Recognition of a helical WXG100 protein by a minibinder

A surface that mixes greasy and polar side chains asks a partner to cover the first kind without depriving the second of hydrogen bonds. The target here, a WXG100 family type VII secretion target from an unclassified Paenibacillus, presented such a surface, with valines and methionines lying among tyrosine, arginine and amide groups on its helices.

Target sequence: MTDASKLGQAYVKASVELRSNTDQLEEMLQNGKVGSPEFTELWQKRDEAYTAWNNASMLLRELPVEGMAVVVNEINRMQTNMACI

Starting binder, 66 residues: MSREERLRRRLRRVQRRFKRKVRKLSEEKRREFYEEAISDLSHPPNSPEELELIIKTYEKMIEGMD

Backbone model:
Amino acid sequence: MTDASKLGQAYVKASVELRSNTDQLEEMLQNGKVGSPEFTELWQKRDEAYTAWNNASMLLRELPVEGMAVVVNEINRMQTNMACI
Amino acid sequence: MSREERLRRRLRRVQRRFKRKVRKLSEEKRREFYEEAISDLSHPPNSPEELELIIKTYEKMIEGMD
């Protein structure tokens, strides 16, 4: 597995986790769960996902164009796999 | 054919077209469009409406290559 592939996978994983955590936090807000320990734990997980996403984003800027193409392929794979409605 | 399956088929076609066209561009333009794709299209779709938005964003980028 190449370095660009590993970075792309990390970026995609963080993106998916950030979206999932954010959606769950919004649901908890709507259901009045803000004061719960489950809300606090999920907020921390969202923060961790955001940090991972930001770090991967910064490293992506340093890739040669061939590496960026690999990352785009990882994003394409996520888009195809996450279209479960 | 369901709306979701139709959109998935369109998505695969536009992803392939994007890759074919971007590979023919100069290194500077390839970097520009790869960066735009990474920035604009990295969010996972959770609905047919979000899938359609992703497809349209690819289509806009492809139009900008011509």
């Amino acid at each position: 597995m190449t370095d660009a592939s590993k970075l792309g996978q990390a970026y995609v994983k963080a993106s998916v986790e950030l979206r999932s955590n954010t959606d769950q936090l919004e649901e908890m807000l709507q259901n009045g769960k803000v004061g719960s320990p489950e809300f606090t734990e999920l907020w921390q997980k969202r923060d961790e996902a955001y940090t991972a996403w930001n770090n991967a984003s910064m490293l992506l800027r340093e890739l040669p164009v061939e590496g960026m193409a690999v990352v785009v392929n990882e994003i394409n794979r996520m888009q195809t796999n996450m279209a479960c409605i | 054919m369901s709306r979701e399956e139709r959109l998935r088929r369109r998505l695969r076609r536009v992803q392939r077209r994007f890759k074919r066209k971007v590979r023919k561009l100069s290194e500077e333009k390839r970097r520009e469009f790869y960066e735009e794709a990474i920035s604009d299209l990295s969010h996972p779709p959770n609905s047919p409406e979000e899938l359609e938005l992703i497809i349209k964003t690819y289509e806009k980028m492809i139009e900008g290559m011509d």

All structures and effects described here were model predictions, and none was tested by experiment. Each mutant was made from the running best, initially the starting binder, and compared with it. Changes always refer to binder residues.

The first mutant was E4D/L11F, both in helix 1. E4 had rested against target C84, and L11 against target Q79. Introduced into the running best, the pair produced a large loss in predicted binding. No reliable complex emerged. A shorter acid or a bulkier ring could have been responsible, and this mutant could not distinguish them.

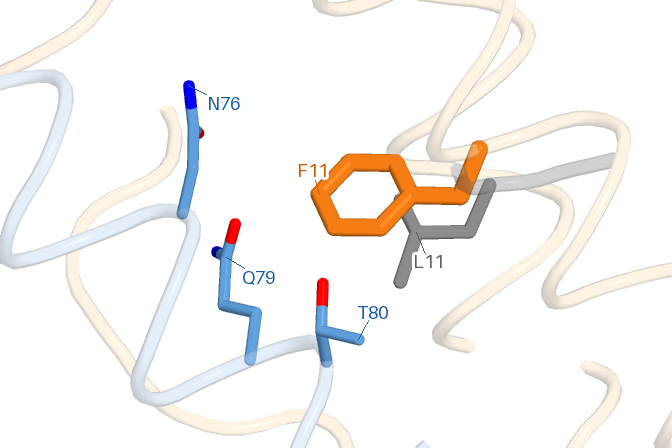
L11F near target N76, Q79 and T80, with the old side chain gray, the new one orange and target residues blue. In every panel, a dashed line is a polar contact in that particular model; only those that persist from model to model count as bonds in the text.

In I38V/L51V/Y58M, I38 of helix 2 had packed against target Y11, V71, V72 and I75, while its backbone hydrogen-bonded to that tyrosine. In helix 3, L51 had no steady target contact, and Y58 had hydrogen-bonded to target N76 and Q79. With these changes, the complex was expected to be much less stable. Its geometry was uncertain. Valine offers less hydrophobic surface and methionine lacks the tyrosine hydroxyl, so either loss may have mattered.

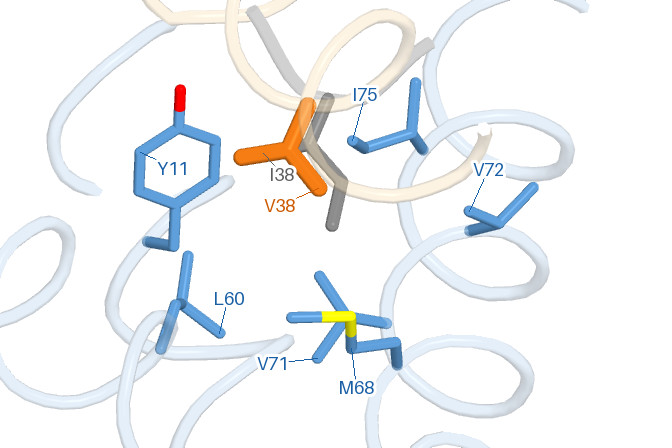
I38V, overlaid on the earlier pose, with target Y11, L60, M68, V71, V72 and I75.

Q15R/Y34I/I38R altered the same isoleucine and two other positions. Q15 in helix 1 had hydrogen-bonded to target Q79 and the backbone of N76, and Y34 in helix 2 had covered target M68, A69 and V72. In the model, the changes rendered the binder far less sticky. No placement could be trusted. Burying arginine among nonpolar groups is costly, though that was only one possible cause.

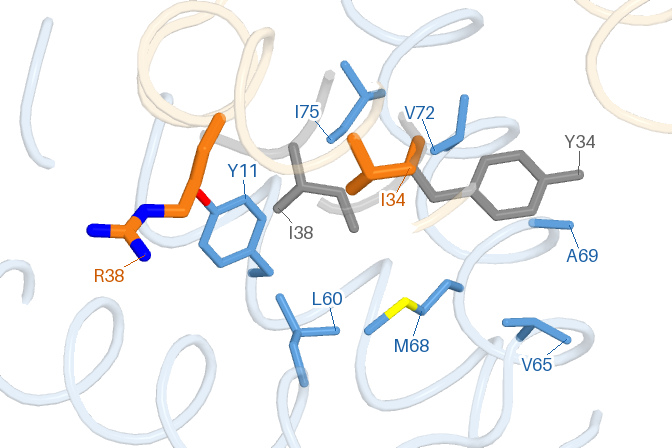
Y34I and I38R, overlaid on the earlier pose, with target Y11, L60, V65, M68, A69, V72 and I75.

P45E changed a proline in the loop between helices 2 and 3 that had leaned on target M82. It was a large loss for predicted binding. The binder found no convincing position. Glutamate may have loosened a loop that proline restrained, or brought an unwelcome charge toward the methionine.

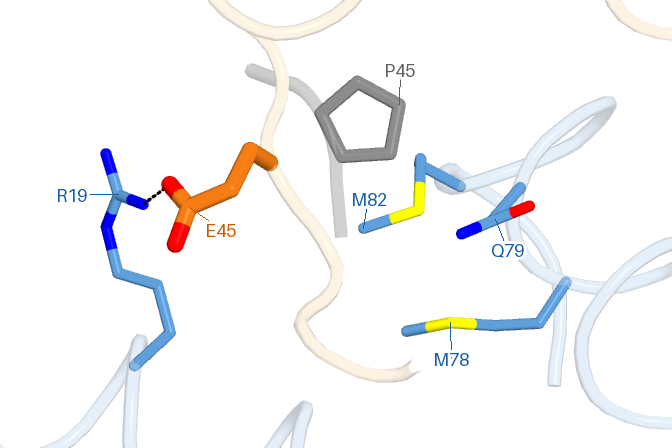
P45E with target R19, M78, Q79 and M82.

E27V/S47T combined a change in helix 2, where E27 had touched target V65, with one in the loop, where S47 had no consistent partner. When both were made, the binder was predicted to bind much worse. No dependable structure resulted, and the earlier contacts did not explain why, since one valine might have been expected to suit another.

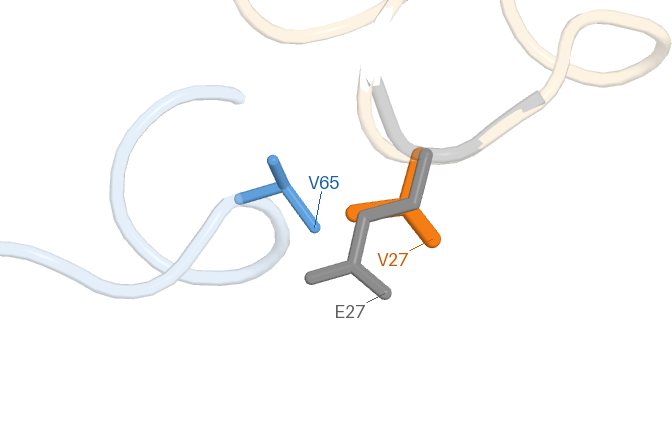
E27V, overlaid on the earlier pose, beside target V65.

E4D/Y34Q/E50L involved the contact of E4 with target C84, the ring of Y34 over target M68, A69 and V72, and a salt bridge from E50 in helix 3 to target R19. This variant was likely to bind far less avidly than the running best. Its arrangement was unresolved. Leucine cannot form a salt bridge, but the accompanying changes obscured what that cost.

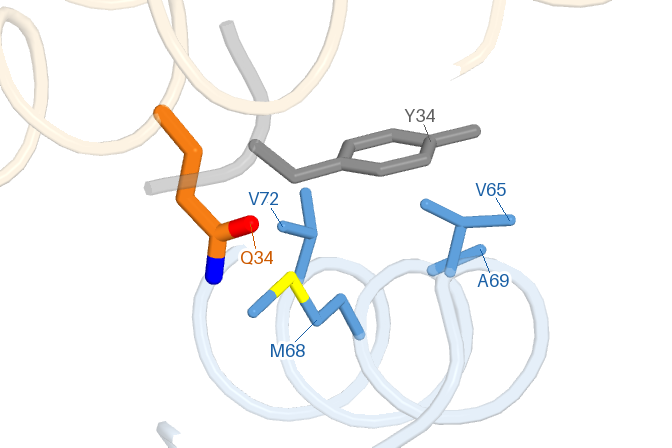
Y34Q, overlaid on the earlier pose, with target V65, M68, A69 and V72.

E4D was then made alone, shortening the side chain that had reached target C84. Introduced into the running best, it produced a steep drop in computed binding. No credible complex formed. One peripheral contact hardly explained this, although aspartate's weaker preference for helices may have contributed. The change could by itself have accounted for both earlier mutants that contained it.

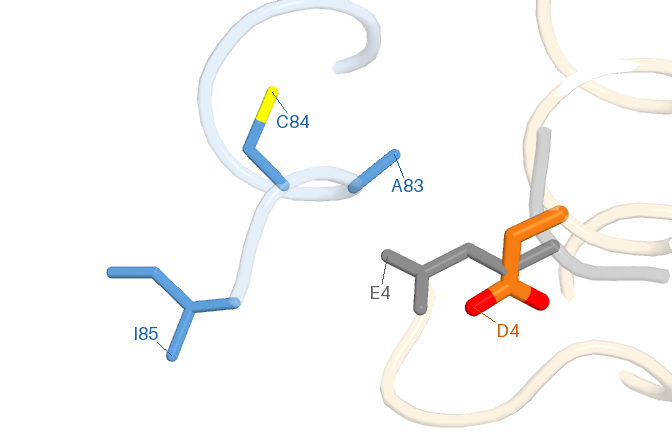
E4D with target A83, C84 and I85.

Y34Q was also made alone, replacing the ring that had lain across target M68, A69 and V72. With this glutamine, the complex was expected to be much less stable. The model settled on no clear pose. A flexible polar amide was probably a poor substitute for a broad aromatic face over nonpolar residues.

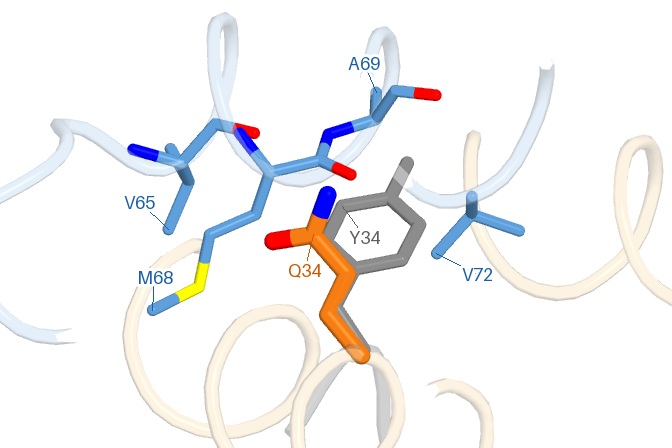
Y34Q as a single change, overlaid on the earlier pose, with target V65, M68, A69 and V72.

I38F put an aromatic ring where isoleucine had nestled among target Y11, V71, V72 and I75. It rendered the modelled binder far less sticky. Again there was no reliable structure. Since phenylalanine is also hydrophobic, the pocket probably selected for shape too, consistent with the losses in mutants carrying valine or arginine there.

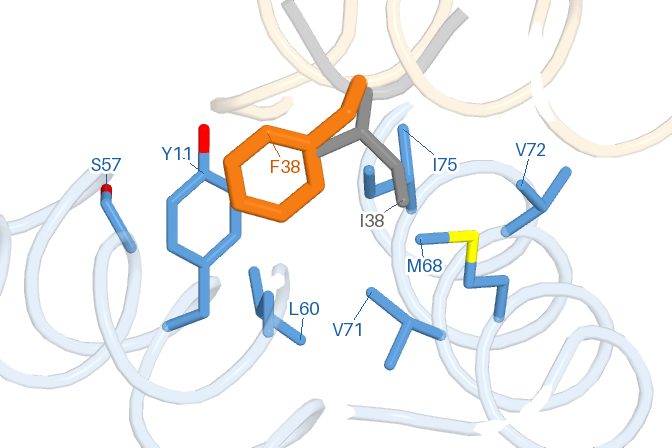
I38F, overlaid on the earlier pose, with target Y11, S57, L60, M68, V71, V72 and I75.

E35M replaced a helix 2 glutamate that had packed against target M68. It was a gain for predicted binding and became the running best. M35 kept the same partner, so the benefit probably lay in the nature of the contact: a flexible, nonpolar side chain could meet the target methionine without drawing a charge out of water.

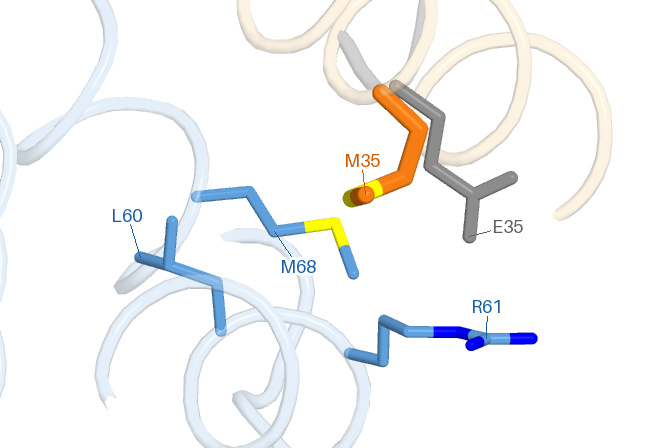
E35M with target L60, R61 and M68.

In L11H/A37S, made on the E35M background, L11 had contacted target Q79, and A37 in helix 2 had only grazed target V72. With both changes, the binder was predicted to bind much worse. Its position could not be established. Both replacements added polarity, which may have weakened packing at the interface or within the binder.

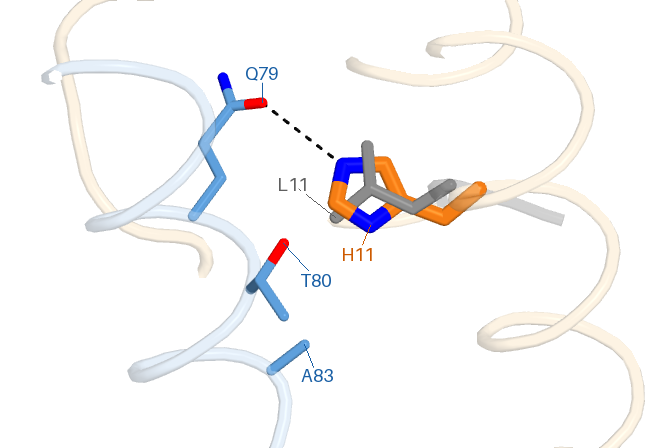
L11H with target Q79, T80 and A83.

N46L changed a loop residue that had packed against target R19 and hydrogen-bonded to target D23. The variant was likely to bind about as well as the running best, and was not retained. L46 lost the hydrogen bond but touched target R19 and M82, while binder P45 gained contact with target Q79. New packing apparently offset the lost polar interaction.

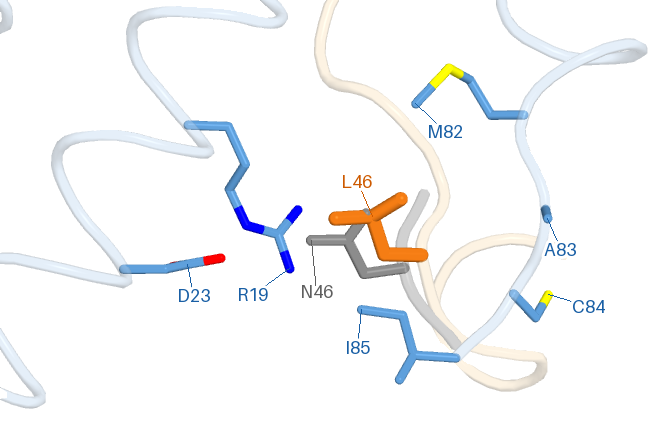
N46L with target R19, D23, M82, A83, C84 and I85.

Q15N shortened the glutamine that had packed on target N76 and hydrogen-bonded to its backbone and to Q79. Introduced into the running best, it produced a large loss in predicted binding. N15 still touched target N76 but made neither hydrogen bond. Binder L11 gained target T80, and P45 lost target M82. The shorter amide probably fell short of its partners, leaving a polar group unsatisfied in the interface.

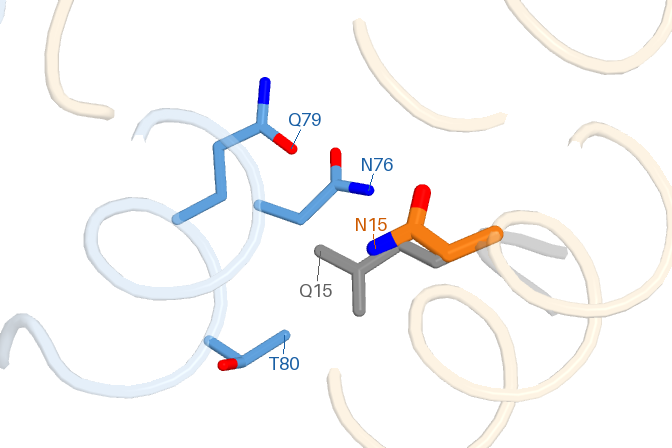
Q15N with target N76, Q79 and T80.

H43V/P44N changed adjacent loop residues. H43 had scarcely reached target M78, whereas P44 had packed on target S15, V16, R19 and M82, with a backbone hydrogen bond to R19. With this pair, the complex was expected to be more stable, and the mutant became the running best. V43 packed against target V12, S15, I75 and M78 and formed a backbone-to-backbone hydrogen bond with Q79. N44 kept only the V16 contact and the bond to R19.

The effects spread further. Binder L41 lost its backbone bond to target Q79, and S42 lost hold of target Y11, while R8 bonded to the backbone of target Q79, and L11 and R12 packed on target T80. The loop seemed to have reseated with valine in a hydrophobic recess, although neither change was tested alone.

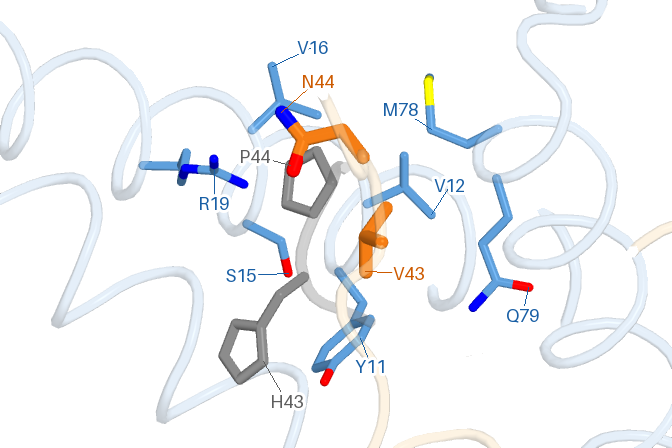
H43V and P44N with target Y11, V12, S15, V16, R19, M78 and Q79.

L11I/Q15K/V43L was made on this new background. L11 had packed on target Q79 and T80, Q15 had hydrogen-bonded to target N76 and Q79, and V43 had sat among target V12, S15, I75 and M78. The changes rendered the modelled binder far less sticky. No trustworthy complex was obtained. Leucine may have crowded the recess, but the lysine charge and the branched isoleucine were also plausible causes.

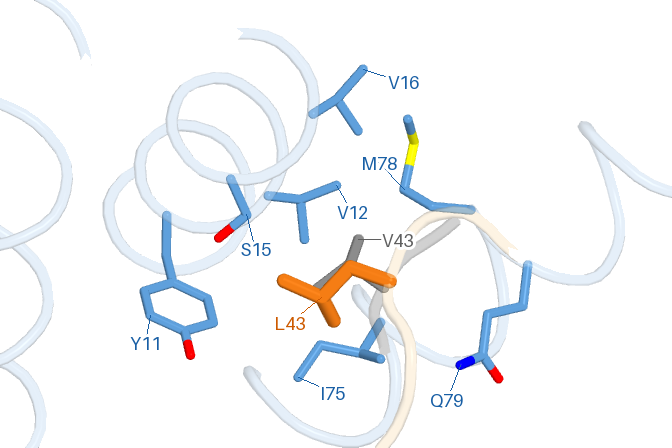
V43L with target Y11, V12, S15, V16, I75, M78 and Q79.

In Q15I/L41T/I54V, Q15 had again been bonded to target N76 and Q79, loop residue L41 had only brushed Q79, and I54 in helix 3 had packed against it. The combination was a gain for predicted binding and became the running best. I15 packed on target N76, T41 hydrogen-bonded to Q79, and V54 largely withdrew from it. Binder K19 gained a hydrogen bond to target N76, A37 packed on target V72, and N44 on target M78. Threonine and lysine may have taken over the polar duties of glutamine, while isoleucine, unlike asparagine, left no amide to satisfy. No single change could be credited.

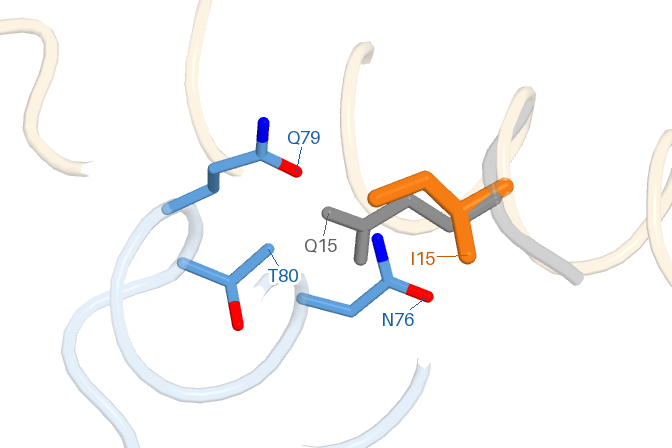
Q15I with target N76, Q79 and T80.

The best design overall carried Q15I/E35M/L41T/H43V/P44N/I54V. It was predicted to bind far better than the starting binder, with a confidently modelled interface.

Final binder: MSREERLRRRLRRVIRRFKRKVRKLSEEKRREFYMEAISDTSVNPNSPEELELVIKTYEKMIEGMD

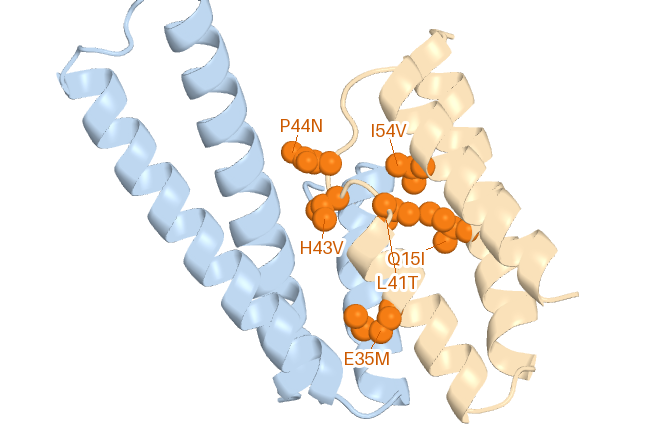
The final complex, with the target pale blue, the binder pale orange and side chains that differ from the start as orange spheres.

The predictions favored a hydrophobic center of closely fitted shape: binder Y34 across target V65, M68, A69 and V72, M35 against target R61 and M68, and I38 among target Y11, L60, V71, V72 and I75. In the loop, they favored a compact valine at 43 against target V12, S15 and M78, accompanied by N44, and proline at 45. Target amides were best given hydrogen-bonding partners, finally binder K19 for N73 and N76, Y58 for N76, and T41 for Q79. In that setting position 15 could be nonpolar. Binder L11 lay against target Q79 and T80, E50 paired with target R19, and position 46 accepted asparagine or leucine. The clearest changes to avoid were glutamine at 34, phenylalanine at 38, glutamate at 45, and shortening of the side chain to aspartate at 4 or asparagine at 15.